Fitting a minibinder to an archaeal RelE/ParE family toxin

A binder at this site had to cover a patch of hydrophobic side chains while accommodating the charges around it. Burying such a patch can be favorable, but charged groups that lose their water need partners in return. The target was a type II toxin-antitoxin system toxin of the RelE/ParE family, from Archaea. No experiments were done: all structures were computed, and each reported effect on binding came from a calculation on the modelled interface.

Target sequence: MIFPIDLLRAARKELNKLDRKNAENILNHLAEIKLDPFRPRPGMNIDKVEGNRKPPAYRLRIGRLRIEYLVIEDEGKIVVFRIFMKKRSSDCR

Starting sequence of the 64-residue minibinder: SAEEAVEIFENIKDELLETGDLEKSIEKMDDAFDEAVDAYPDGLKEIVEAYQDFYDAVDELIDQ

Computed backbone of the complex, before any changes:
């Protein structure tokens, strides 16, 4: 089942600030999210948002990029509510 | 709580409708939204919907 994706103004604003390569990368990954927004798989690093229960929210990780979205099944849509670049120091190994 | 955050969003929307100050109201709303999604992950749907309601009001003002 394929759900349309709605980008909130905050997320669209952040997407528009990114360089072309990052923006294209996000859009390509969102096309895959529409096919299955739940399941992590190779190339699709999906985590659940901690503390969230219903409706489910997820975080897609692309390098330092983070895309957070809500899956609202009873309305048949996915809402991307935040896009941001993770700051470099907290995730280093 | 998420309910309190939604109340704040509704107050910002009311202020927008009373004053017509798009720039100030948008800045307040976007700041409040950033705080709310970090603070209240168990209320994300309500927070997102109230944010959308605000921008529906913005769009109506621009169209008139």
């Amino acid at each position: 089942m394929i759900f349309p994706i709605d980008l909130l103004r905050a997320a669209r604003k952040e997407l528009n600030k990114l360089d072309r390569k990052n923006a294209e990368n996000i859009l390509n990954h969102l096309a895959e999210i529409k096919l299955d927004p739940f399941r992590p798989r190779p190339g699709m690093n999906i985590d659940k948002v901690e503390g969230n229960r219903k409706p489910p929210a997820y975080r897609l990780r692309i390098g330092r990029l983070r895309i957070e979205y809500l899956v609202i099944e009873d309305e048949g849509k996915i809402v991307v509510f935040r896009i941001f670049m993770k700051k470099r120091s907290s995730d280093c190994r | 709580s998420a309910e309190e955050a939604v109340e704040i969003f509704e107050n910002i929307k009311d202020e927008l409708l009373e004053t017509g100050d798009l720039e100030k109201s948008i800045e307040k709303m976007d700041d409040a939204f950033d705080e709310a999604v970090d603070a209240y992950p168990d209320g994300l749907k309500e927070i997102v919907e109230a944010y959308q309601d605000f921008y529906d009001a913005v769009d109506e003002l621009i169209d008139q």

The binder met the target mainly through its second and third helices and the loop between them. Its Phe33, Val37, Leu44 and Val48 covered a patch that included the target's Leu8, Leu70 and Phe81, while its Asp30, Asp38 and Asp59 paired with the target's Lys13, Arg82 and Arg9, respectively. Every change below was made in the binder, and each variant was compared with the reference, the best design up to that point.

For Val37Phe with Glu49His, the predicted change in binding was a large decrease. The binder's Val37, in helix 2, had rested against the target's Phe81 and Arg82, and its Glu49, in helix 3, had sat near the like-charged target Glu75. The variant could not be placed reliably. A bulky ring at position 37 may have cost more than any relief of repulsion gained.

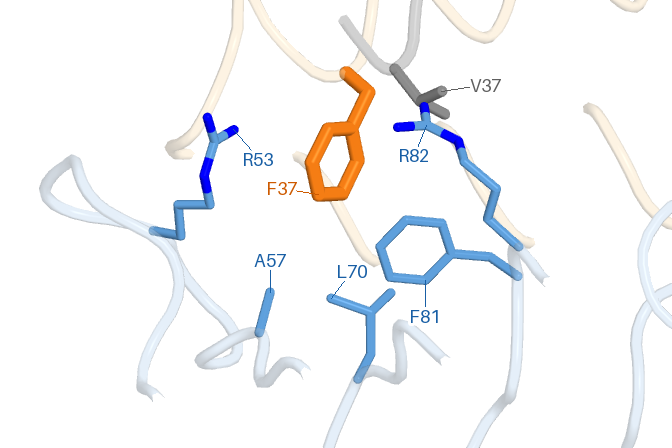
Val37Phe near the target's Phe81 and Arg82, with the old side chain gray, the new one orange and target residues blue. These views use one predicted model apiece and draw its polar contacts as dashes; the discussion ignores those that don't recur across predictions.

The computed outcome of Asp34Leu, Leu44Phe and Lys45Glu was a large loss, with no dependable model of the complex. The binder's Asp34 had only grazed the target's Arg82, but Leu44 had covered target Leu70 and Phe81, and Lys45 had formed a salt bridge with target Glu75. Enlarging the packed residue and reversing that charge were both plausible causes.

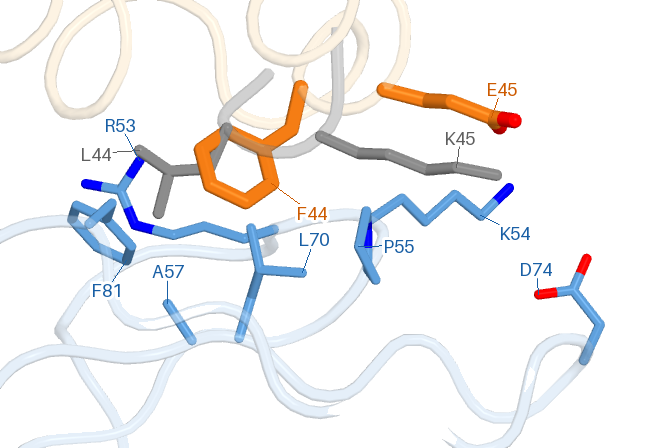
Leu44Phe and Lys45Glu with the target's Pro55, Leu70 and Phe81.

With Ile8Leu and Lys45Tyr, the complex was predicted to be tighter. Position 8, in helix 1, made no lasting target contact either way. In helix 3, Tyr45 kept the lysine's contacts with the target's Pro55 and Ile72 and replaced the salt bridge to target Glu75 with a hydrogen bond. A ring tipped with a hydroxyl plausibly suited this partly nonpolar spot. The binder's Leu44 also gained contact with target Asn52. Both changes were carried forward.

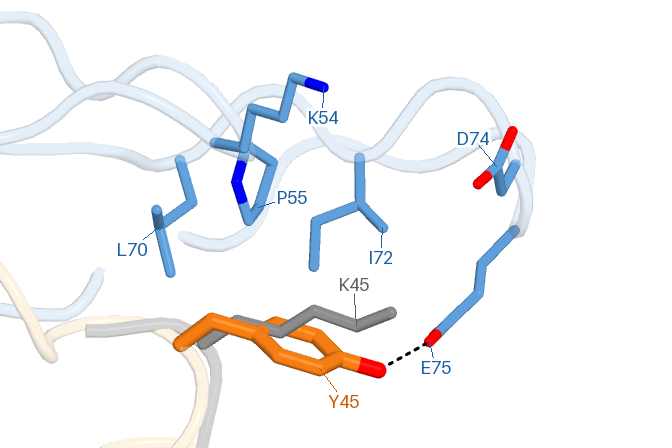
Lys45Tyr with the target's Pro55, Ile72 and Glu75.

Under Asp30Ile, Phe33Tyr and Val37Leu, modelled binding went down sharply, and the binder's position became uncertain. All three lay in helix 2. Isoleucine could not replace the salt bridge from Asp30 to the target's Lys13, tyrosine added a hydroxyl where Phe33 had met target Leu8 and Ala10, and leucine added bulk by target Phe81. Their effects could not be separated.

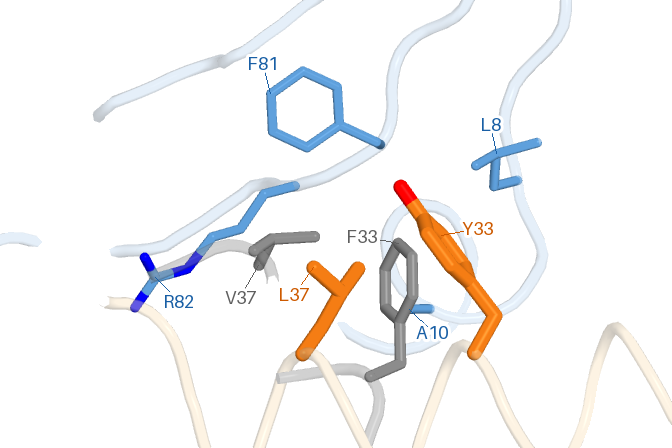
Phe33Tyr and Val37Leu with the target's Leu8, Ala10, Phe81 and Arg82.

Asp42Glu, Tyr45Gln and Tyr51Phe gave a large predicted decrease and no trustworthy arrangement. The binder's loop residue Asp42 had been peripheral. However, glutamine removed the ring beside the target's Pro55 and Ile72, and phenylalanine lacked the hydroxyl with which Tyr51 had presumably hydrogen-bonded to the backbone of target Ala10.

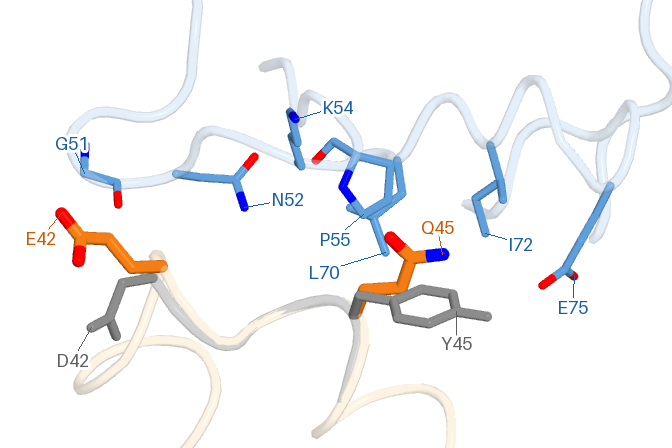
Tyr45Gln and Asp42Glu, laid onto the earlier design's pose, with the target's Gly51, Asn52, Pro55, Ile72 and Glu75.

The modelled result of Pro41Glu, Asp42Leu and Tyr51Lys was a heavy loss, again without a settled complex. In the binder's loop, Pro41 had lain against the target's Gly51 and made a backbone hydrogen bond to target Asn52. Tyr51 had covered target Leu8 and Ala10, so lysine there may have both sacrificed packing and brought positive charge near target Arg9.

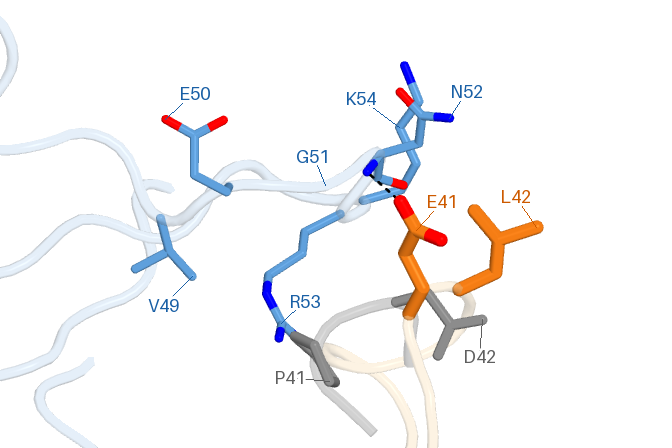
Pro41Glu and Asp42Leu beside the target's Glu50, Gly51 and Asn52.

A complex bearing Asp30Ala, Phe33Tyr and Asp59Val was expected to be far looser, and its geometry was unresolved. The changes removed the acids that had paired with the target's Lys13 and Arg9, and again added a hydroxyl near target Leu8 and Ala10. Losing those salt bridges together was a reasonable, though unproven, explanation.

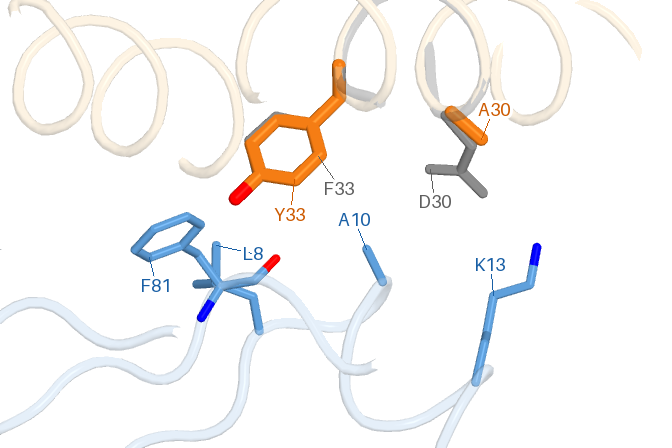
Phe33Tyr and Asp30Ala, laid onto the earlier design's pose, with the target's Leu8, Ala10 and Lys13.

With Val37Leu and Pro41Met, predicted binding fell steeply. Leu37 still reached the target's Phe81 and Arg82, but Met41 lay against target Val49, having lost proline's contact with Gly51 and the backbone hydrogen bond to Asn52. The larger side chains may have shifted how this end of the binder sat.

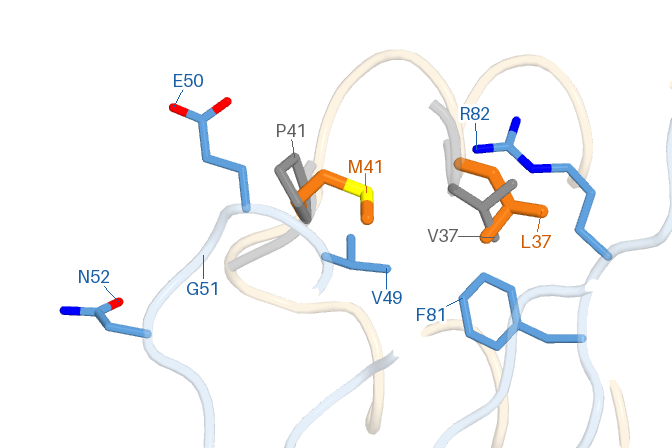
Pro41Met and Val37Leu with the target's Val49, Gly51, Asn52, Phe81 and Arg82.

For Phe33Leu with Gln52Lys, the computed change was an increase in binding. In helix 3, Gln52 had lain against the target's Leu8. Lys52 kept that contact, reached target Val79 and formed a salt bridge with target Asp6, although it approached the like-charged Lys77. The smaller Leu33 only brushed the target, and the binder's Tyr51 lost its packing against target Ala10, but its Asp34 gained a salt bridge with target Arg82. The new pairings may have outweighed the lost packing. This variant became the reference.

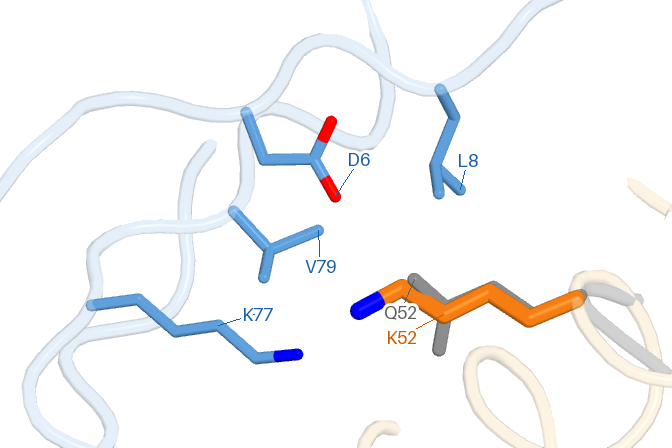
Gln52Lys with the target's Asp6, Leu8, Lys77 and Val79.

The predicted outcome of Pro41Leu with Leu44Ile was a large loss, leaving no reliable placement. In this reference, Pro41 only skimmed the target's loop from Val49 to Asn52, and Leu44 lay against target Asn52 and Phe81. The old contacts did not explain so large an effect.

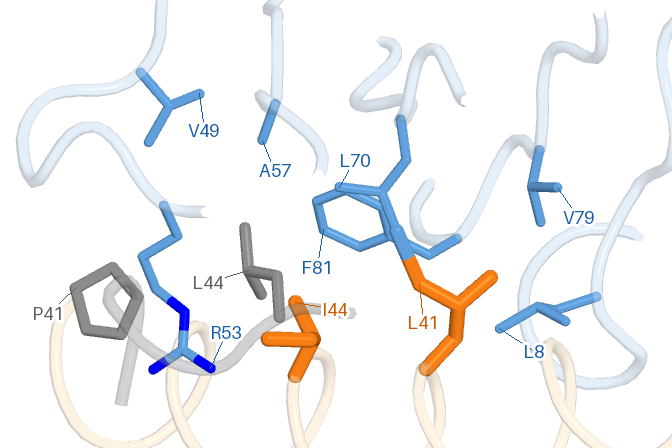
Leu44Ile and Pro41Leu with the target's Val49, Leu70 and Phe81.

With Pro41Leu and Tyr55Glu, the modelled complex was about as tight as the reference, which stayed in place. Leu41 skimmed the target's loop much as proline had. In helix 3, Glu55 kept tyrosine's contact with target Arg9, added a hydrogen bond to its backbone and reached target Leu8. Leucine at position 41 was therefore tolerable in at least one combination.

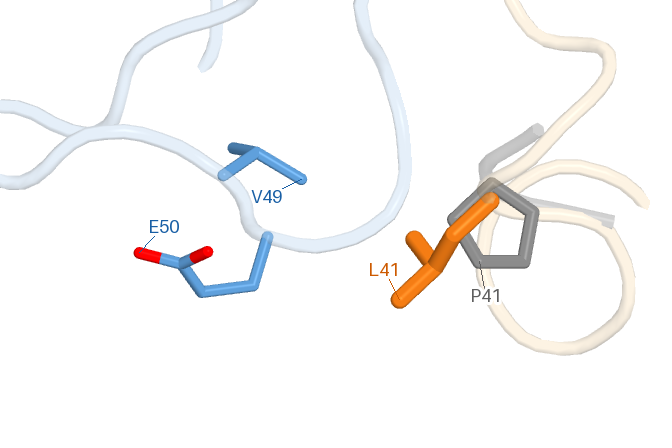
Pro41Leu beside the target's Val49 and Glu50.

Under Asp14Asn, Leu44Ile and Tyr55Glu, predicted binding went up. Position 14, in helix 1, stayed out of steady contact. Ile44 kept the target's Phe81 and exchanged target Asn52 for Leu70, a better chemical match, while Glu55 again engaged target Leu8 and Arg9. The binder's Pro41 and Tyr51 regained their packing against target Gly51 and Ala10, respectively. All three changes were retained. Since Ile44 had fared badly alongside Leu41, its value seemed to depend on context.

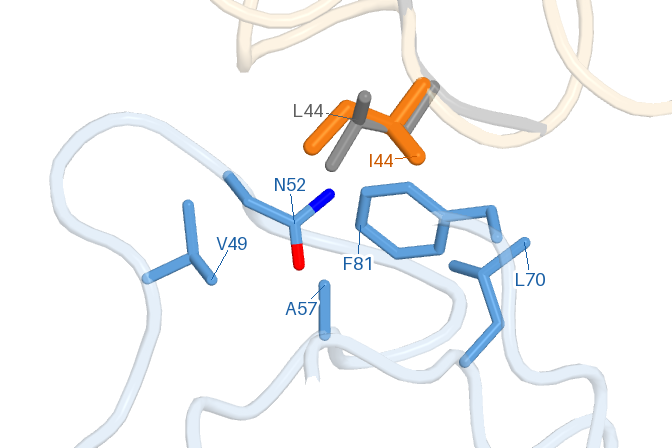
Leu44Ile with the target's Asn52, Leu70 and Phe81.

Ile44Val with Val48Ser produced a large computed decrease. Val44 still met the target's Leu70 and Phe81, but Ser48 hardly reached target Leu8, Leu70 and Phe81, all of which valine had covered. The binder's Pro41 also slipped from target Gly51. A small polar residue probably left the center of the hydrophobic patch underfilled.

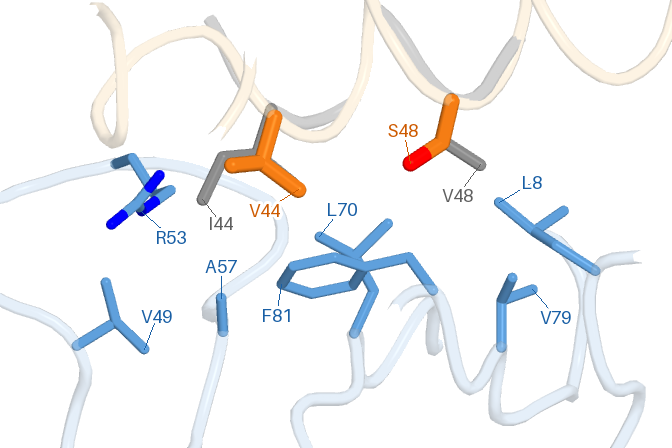
Ile44Val and Val48Ser with the target's Leu8, Leu70 and Phe81.

The modelled outcome of Asp34Ile with Asp63Asn was a loss. Position 63 had no steady target contact before or after. Asp34 had held the target's Arg82 through a salt bridge and a backbone hydrogen bond, whereas isoleucine merely grazed it. The binder's Val37 and Pro41 also lost contact with target Arg82 and Gly51, respectively, suggesting that the acid helped seat helix 2.

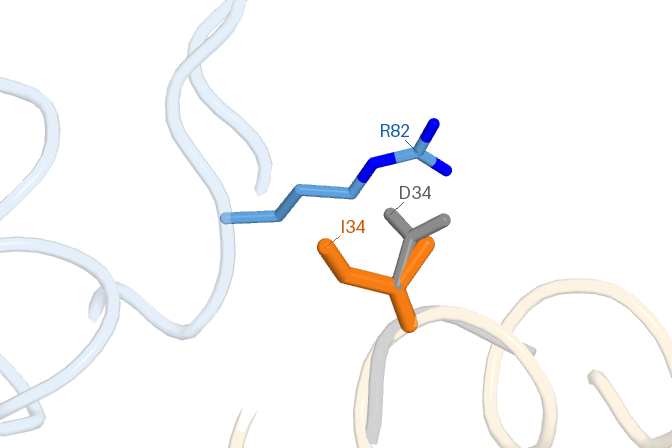
Asp34Ile beside the target's Arg82.

The complex with Ile26Leu and Ile62Val was predicted to be looser. In helix 2, Ile26 had lightly touched the target's Lys13, and leucine lay against target Arg9 instead. In helix 3, Val62 lost isoleucine's faint contact with that arginine. These small shifts did not clearly account for the result.

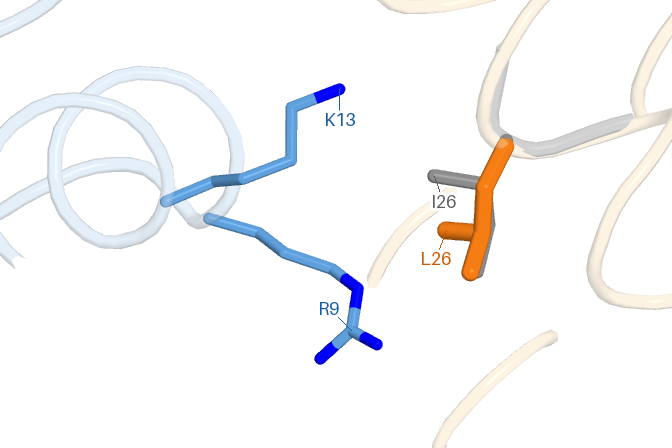
Ile26Leu with the target's Arg9 and Lys13.

With Ile44Arg, Glu55Leu and Asp59Glu, computed binding dropped sharply, and no convincing complex emerged. Arginine put a long, charged side chain where Ile44 had covered the target's Leu70 and Phe81, the most obvious mismatch. The other changes altered both acids beside target Arg9 and may have contributed.

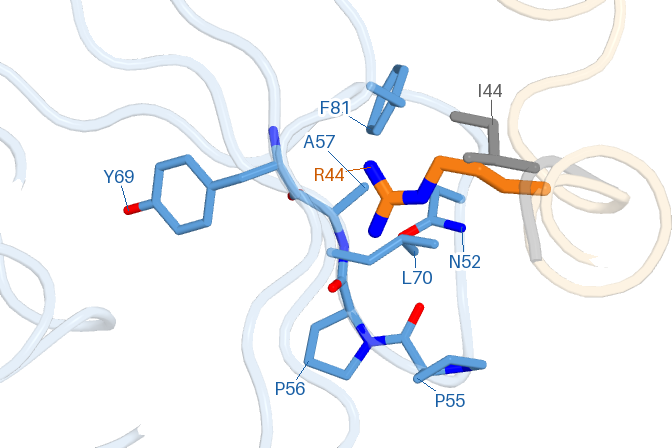
Ile44Arg, laid onto the earlier design's pose, with the target's Leu70 and Phe81.

For Pro41Val with Val48Ala, the prediction was a large decrease, with the binder's position in doubt. Pro41 had fitted against the target's Gly51 and Asn52, and Val48 against target Leu8, Leu70 and Phe81. Like serine, alanine may have been too small for position 48, though the loop change could also have mattered.

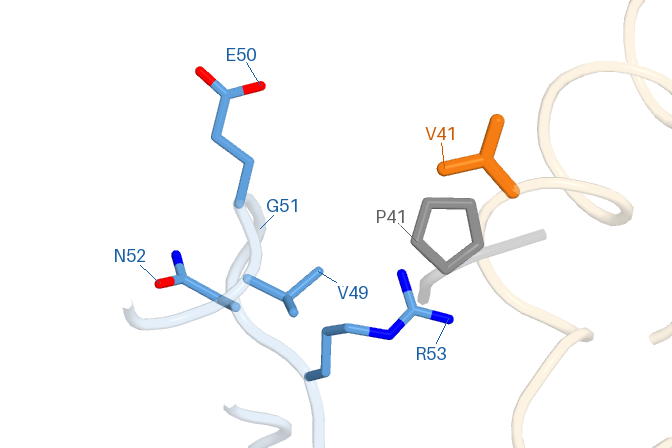
Pro41Val beside the target's Gly51 and Asn52.

The expected outcome of Leu33Tyr, Ile44Leu and Lys52Met was a large loss. Tyr33 lay against the target's Ala10 and hydrogen-bonded to the backbone of target Phe81, but the binder's Asp34 lost its hold on target Arg82, and its Asp30 lost contact with Ala10. Leu44 no longer reached target Leu70, while Met52 kept lysine's packing without its charge. The tyrosine may have displaced helix 2, so a new hydrogen bond was no guarantee of a gain.

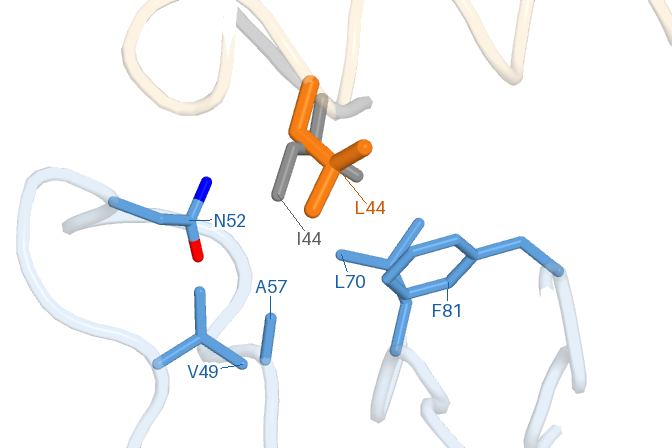
Ile44Leu with the target's Leu70 and Phe81.

A complex carrying Val48Met and Lys52Arg was predicted to be much looser and could not be modelled with confidence. Methionine may have overfilled valine's place among the target's Leu8, Leu70 and Phe81. Arginine kept lysine's charge near target Lys77 while adding bulk beside target Leu8 and Val79.

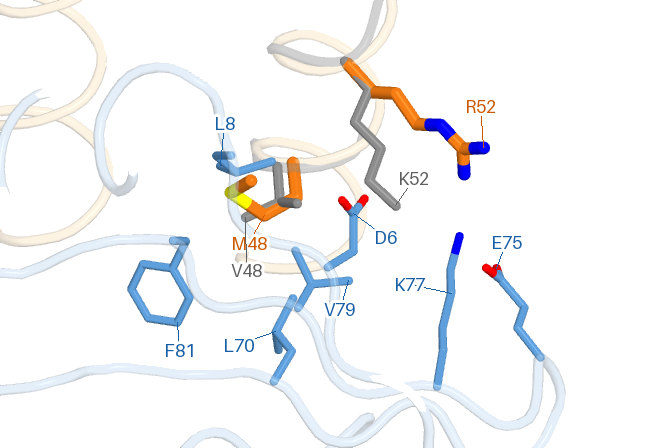
Lys52Arg and Val48Met, laid onto the earlier design's pose, with the target's Leu8, Leu70, Lys77, Val79 and Phe81.

The best design overall carried Ile8Leu, Asp14Asn, Phe33Leu, Leu44Ile, Lys45Tyr, Gln52Lys and Tyr55Glu. Its interface was modelled confidently, and it was predicted to bind far better than the starting design.

Final sequence: SAEEAVELFENIKNELLETGDLEKSIEKMDDALDEAVDAYPDGIYEIVEAYKDFEDAVDELIDQ

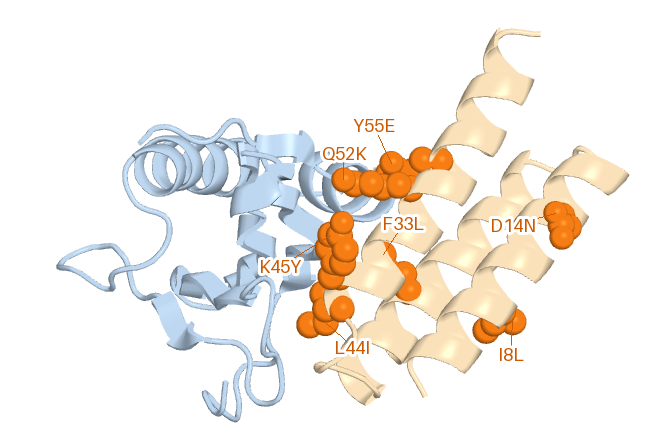
The final complex, with the target pale blue, the binder pale orange and side chains that differ from the start as orange spheres.

The predictions favored a closely fitted aliphatic center, with the binder's Val37, Ile44 and Val48 covering the target's Leu8, Leu70 and Phe81. Around it, they favored Pro41 against target Gly51 and Asn52, and tyrosines at positions 45 and 51 that combined packing with hydrogen bonds to target Glu75 and the Ala10 backbone. Lys52 lay along target Leu8 and Val79, although its salt bridge to Asp6 did not persist in the final model. The target's basic rim was best met with acids: Asp30 for Lys13, Asp34 and Asp38 for Arg82, and Glu55 and Asp59 for Arg9.

Because changes always came in groups, advice on any single position remained an inference. Even so, the predictions argued against enlarging Val37, resizing Val48, putting a ring or a charge at position 44, placing tyrosine at position 33, or trading the rim's aspartates for nonpolar residues.